The target is a four helix bundle protein from Robertkochia sediminum.

Target sequence: MYHTDLEVWKRSMTLVEKVYALTKMMNAQERYDFGSQINRAVVSIPSNIAEGAGRRSNKEFLRYLDISSGSLSELETQLMILDRLGLQKLAPDIQEDIVTIRAMIHGLKRSIALRSKH

Starting binder sequence: SDDDSDDDDDDEILERLFKVASELIKEHPELVNKNNSDEKTKKIKEKAVKKAMDIVKEAPNEPLRERFKGDVIYLLSKIMTFKELKKILKKR

All structures and binding changes described here are computed by a model, and none is measured.

The first step puts F18E and Y74Q into the binder, and it is predicted to bind the target worse. The mutations replace aromatic rings in helices 1 and 3 with polar groups. Neither the starting design nor the variant can be placed reliably on the target, so contacts cannot explain the loss. The starting design remains the running best.

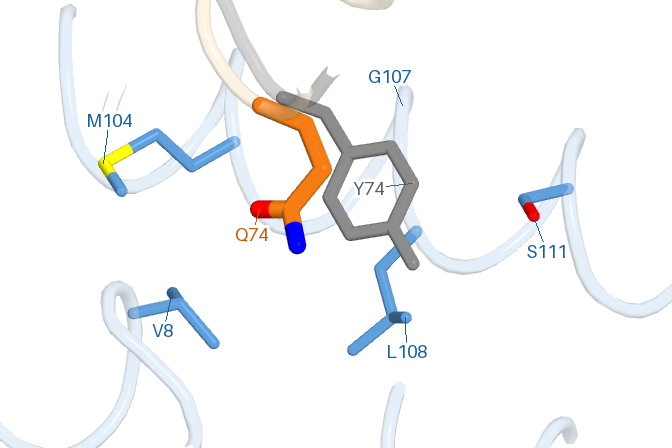
Y74Q is shown with the old side chain in gray, the new one in orange, and target residues V8, M104, G107, L108 and S111 in blue. Only one of the repeated predictions is pictured each time, with dashes for its possible hydrogen bonds; the text counts only contacts that most of the models share.

As a result of D11N and M80K, predicted affinity is lost. Removing an acid from helix 1 and adding a lysine to the loop after helix 3 makes the binder more positive. Its position on the target stays uncertain, and both mutations are dropped.

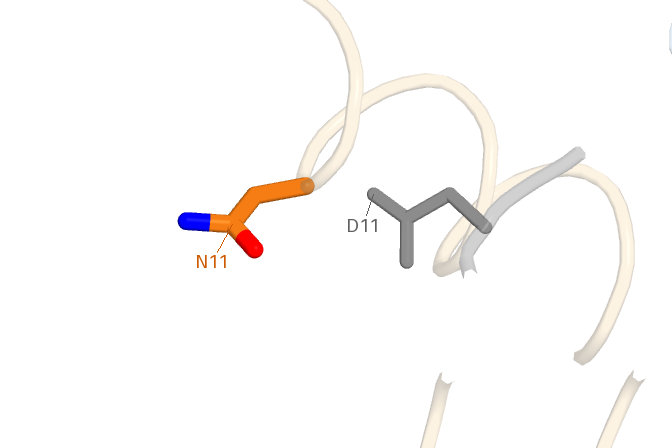
D11N is shown with the old binder laid onto the new pose and no target residue near enough to draw.

Given D11N and F68D, modelled binding drops. The same amide in helix 1 now accompanies an aspartate in place of a helix 3 phenylalanine. No dependable complex emerges to show which mutation matters, and neither is kept.

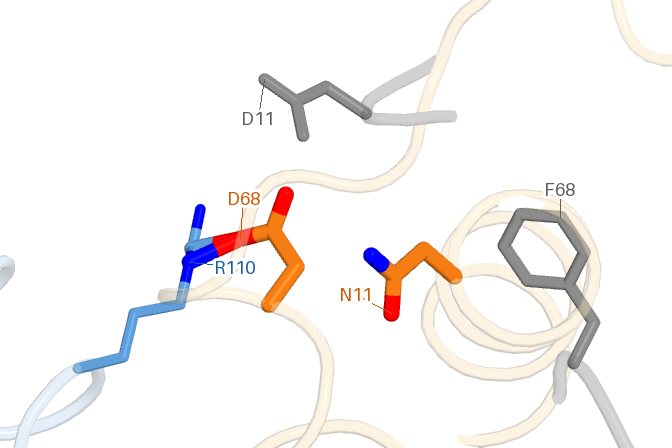
D11N and F68D are shown with target R110, the old binder laid onto the new pose.

The T81Y variant's affinity is estimated to be lower than that of the running best. A small loop residue becomes a bulky aromatic one, but the binding mode remains unresolved, as does the reason for the loss. Threonine stays.

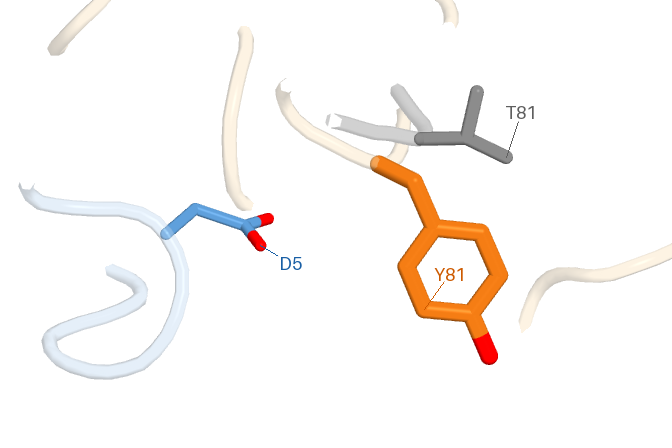
T81Y is shown with target D5, the old binder laid onto the new pose.

With K78A, predicted engagement of the target wanes. This step trims a long, positive side chain from helix 3. Again there are no trustworthy contacts to interpret, and the starting design stands.

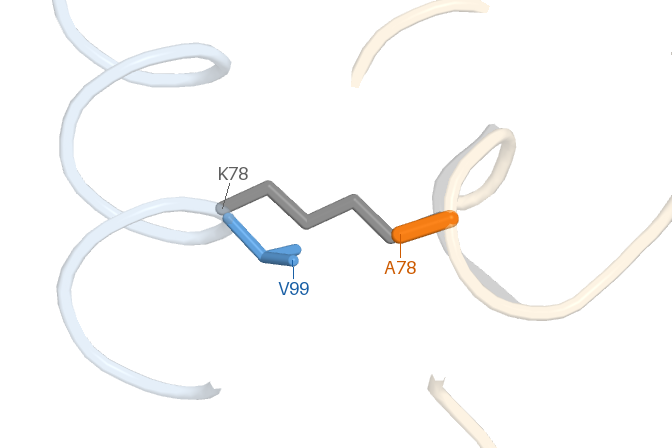
K78A is shown with target V99, the old binder laid onto the new pose.

For F82M, the model signals a large rise in affinity. The binder now settles into a well-defined position, with M82 of helix 4 lying against target R11, D97, T100 and I101. Methionine is hydrophobic like phenylalanine but slimmer and more flexible, so it may fit among these side chains where a rigid ring cannot. This variant becomes the running best.

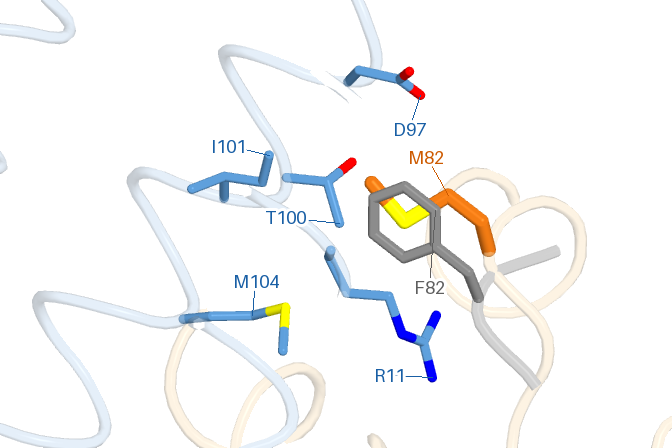
F82M is shown with target R11, D97, T100, I101 and M104.

With R67D in place, the binder is expected to bind far worse. R67 of helix 3 rests against target R110, bringing two positive charges together, so an acid would seem a natural substitute. Yet the variant loses its defined position on the target, a result the local contacts do not explain. The mutation is set aside.

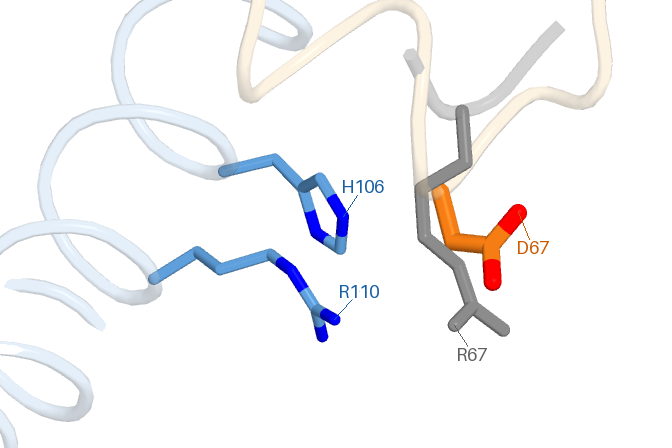
R67D is shown with target H106 and R110.

As a result of F18E and G70S, computed affinity is gained. In helix 1, F18 lies against target S111 and L114, which E18 only grazes. In helix 3, G70 scarcely reaches target A103, whereas S70 sits against it. Serine may fill a small gap and steady the helix, although this step does not separate the two mutations. Both are carried forward.

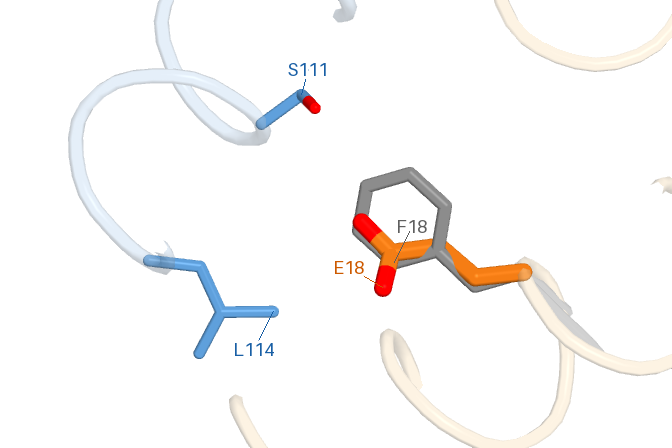
F18E is shown with target S111 and L114.

Given R67D and S77M, predicted binding drops steeply. In the running best, binder R67 is near target R110, while binder S77 touches target E7 and forms a backbone hydrogen bond with target R11. The variant has no reliable placement. Methionine may crowd the serine's site, but R67D has already caused such a loss alone. Neither is kept.

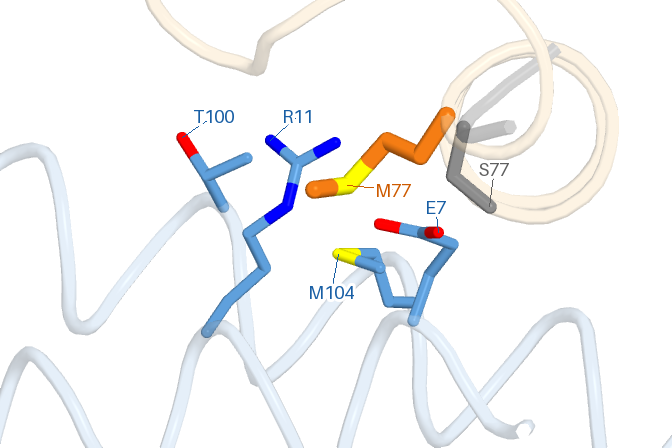
S77M is shown with target E7, R11, T100 and M104, the variant laid onto the earlier design's pose.

The affinity of the S77N and L89N variant is estimated to be far lower than that of the running best. One mutation enlarges the serine beside target E7 and R11, and the other replaces a helix 4 leucine that covers target V99 and T100. Crowding, lost hydrophobic contact or both could explain why the complex becomes uncertain. The pair is discarded.

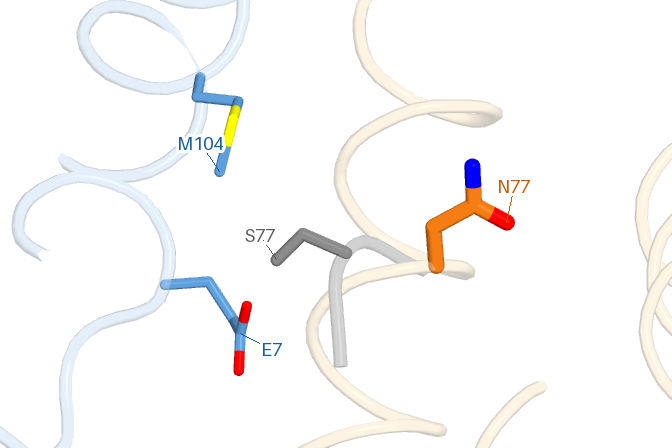
S77N is shown with target E7 and M104, the variant laid onto the earlier design's pose.

With E15S and Y74N, modelled engagement wanes sharply. Binder E15 only brushes target L114, but binder Y74 spreads across target G107, L108 and S111. Glycine leaves a shallow hollow on a helix that a ring can cover and asparagine probably cannot. This makes Y74N the likelier reason that the binder loses its defined position, though it is not tested alone. Both mutations are dropped.

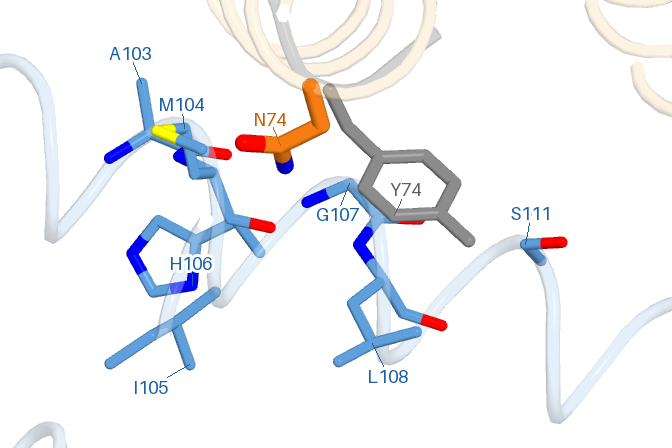
Y74N is shown with target residues including G107, L108 and S111, the variant laid onto the earlier design's pose.

For K86R, the affinity prediction points down. K86 of helix 4 lies against target E96 and D97 and forms a salt bridge with D97. Arginine bridges to both acids but no longer packs against D97, and both side chains sit near the positive target K18. The added salt bridge perhaps fails to repay a poorer fit, and lysine is retained.

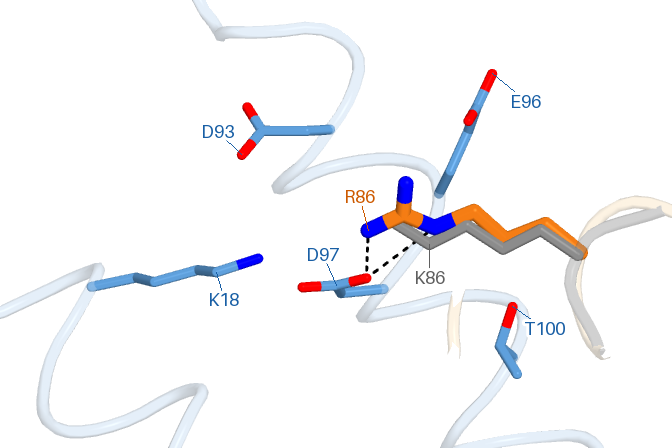
K86R is shown with target K18, D93, E96, D97 and T100.

With K87E in place, the binder is predicted to bind about the same. Neither side chain at this helix 4 position makes lasting contact with the target, which probably explains why reversing the charge matters so little. The running best is unchanged.

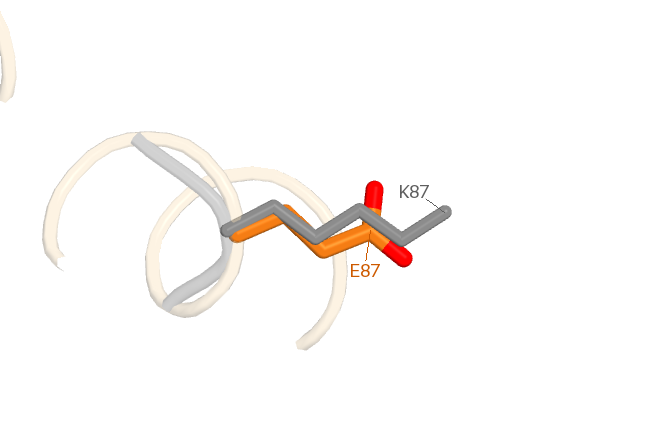
K87E is shown with no target residue near enough to draw.

As a result of D10S and R67D, predicted affinity is gained. Binder position 10 only skims target R110, before and after. At position 67, repulsion gives way to a salt bridge and packing with target R110, plus a hydrogen bond to target H106. Binder L89 also gains contact with target A103.

The new charge pair is an attractive explanation, but R67D alone fares far worse in an earlier background. Its value may depend on D10S, or on the F18E and G70S now present. Both new mutations join the running best.

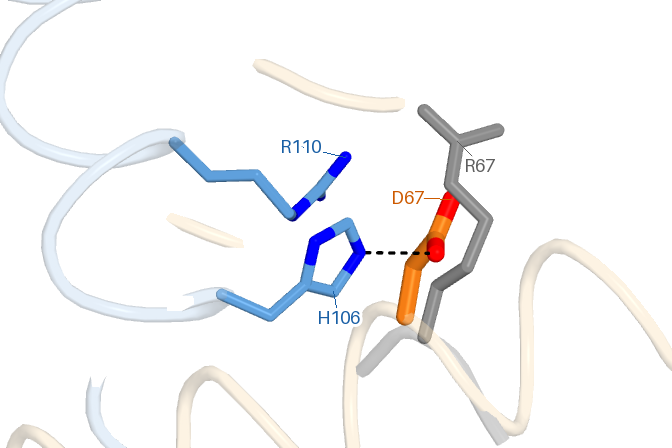
R67D is shown with target H106 and R110.

Given M80D, computed binding drops a long way. In the binder's loop, M80 forms a backbone hydrogen bond with target R11, and with aspartate there the complex is no longer well defined. A backbone bond need not depend on the side chain, so the cause is unclear, though the loop's shape may change. Methionine stays.

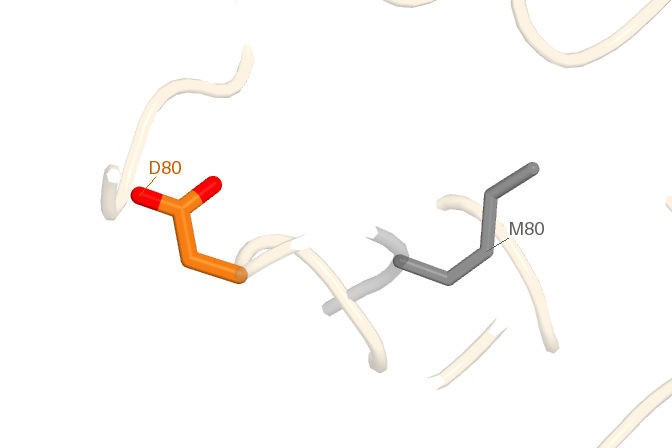
M80D is shown with the variant laid onto the earlier design's pose and no target residue near enough to draw.

The L64A variant's affinity is estimated to be higher than that of the running best. Neither leucine nor alanine at this helix 3 position keeps contact with the target, so any benefit is presumably indirect, perhaps through the binder's own packing. L64A is carried forward.

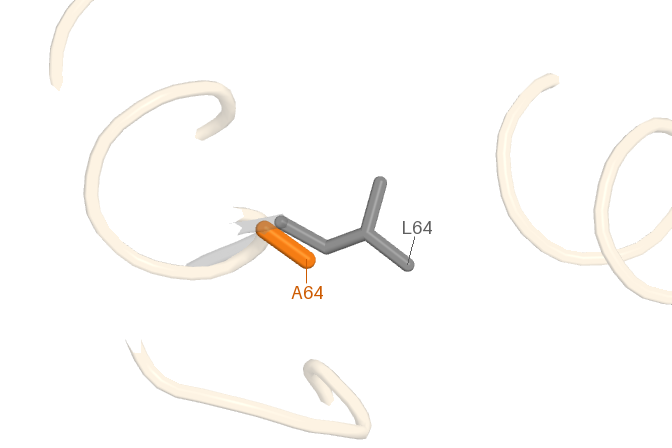
L64A is shown with no target residue near enough to draw.

With S70G, predicted engagement wanes. Binder S70 nestles against target A103 and H106, whereas glycine makes only glancing contact with target A103 and G107. This reversal isolates one half of an earlier paired step and supports the idea that serine fills useful space or steadies helix 3. Serine is retained.

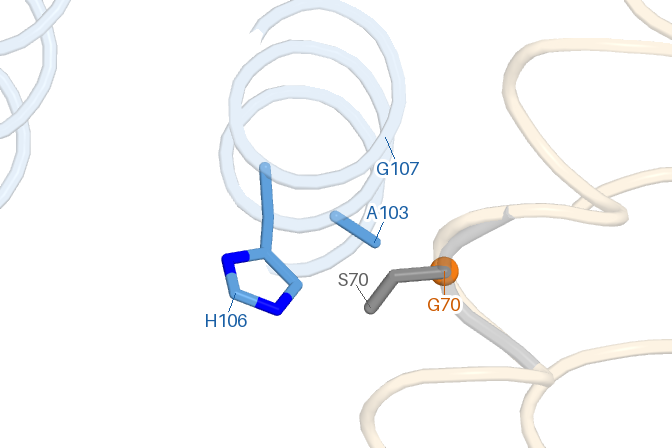
S70G is shown with target A103, H106 and G107.

For K86Y and L89A together, the affinity prediction is roughly flat. Binder K86 forms salt bridges with target D93 and D97, which tyrosine gives up while resting against target E96 and V99. Binder L89 covers target V99, T100 and A103, but alanine hardly reaches V99. Elsewhere, binder D11 loses its contacts with target L114 and K117, and binder K90 loses its salt bridge to target E96. The tyrosine may compensate in part, but the contacts do not account for so level a result. The pair is not adopted.

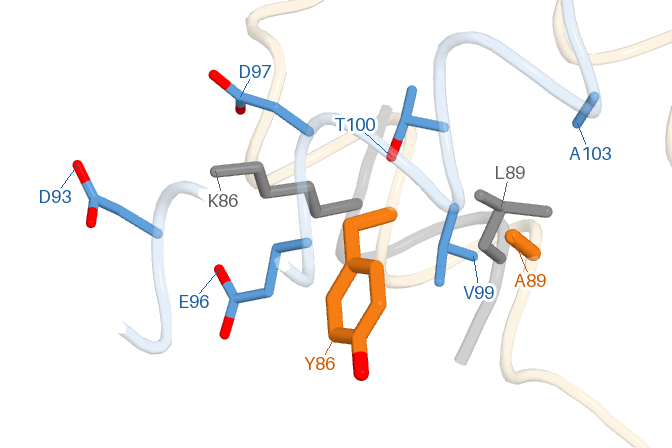
K86Y and L89A are shown with target D93, E96, D97, V99, T100 and A103.

The best design overall carries D10S, F18E, L64A, R67D, G70S and F82M. It has a confidently modelled interface and is predicted to bind far better than the starting design.

Final binder sequence: SDDDSDDDDSDEILERLEKVASELIKEHPELVNKNNSDEKTKKIKEKAVKKAMDIVKEAPNEPAREDFKSDVIYLLSKIMTMKELKKILKKR

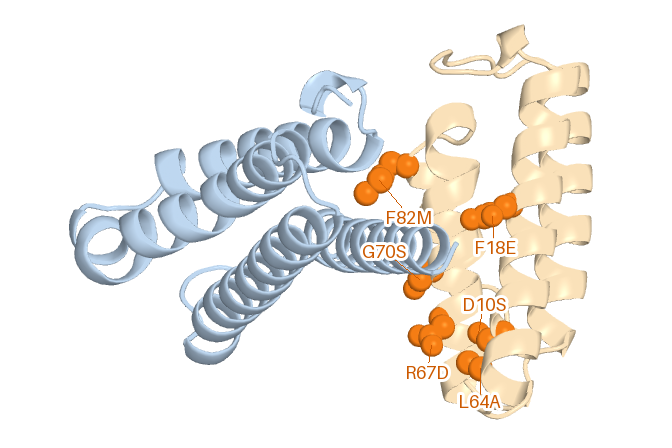
The whole final complex is shown with the target in pale blue, the binder in pale orange, and side chains that differ from the start as orange spheres.

Against this target, the predictions favor a binder whose helices 3 and 4 fit closely over the surface from target T100 to S111. The clearest preference is for flexible, hydrophobic methionine over phenylalanine at binder position 82, beside target R11 and I101. At binder position 70, against target A103 and H106, serine is preferred to glycine. The best design also keeps an aromatic Y74 over target G107, a small S77 beside target E7, and aliphatic I73, L85 and L89 across target V99, T100, A103 and M104, although no step tests these singly.

Around this center, the favored design matches charges. Binder D67 and D71 pair with target R110, binder D11 with target K117, and binder K86 and K90 with the acidic patch of target D93, E96 and D97. The acid at position 67 is favored only in combination with other mutations, and lysine is preferred to arginine at position 86. Away from the interface, alanine is preferred to leucine at binder position 64.

The predictions argue against aspartate at binder position 80 and, less certainly because the evidence comes from paired mutations, against enlarging S77 or replacing the ring of Y74 with an amide.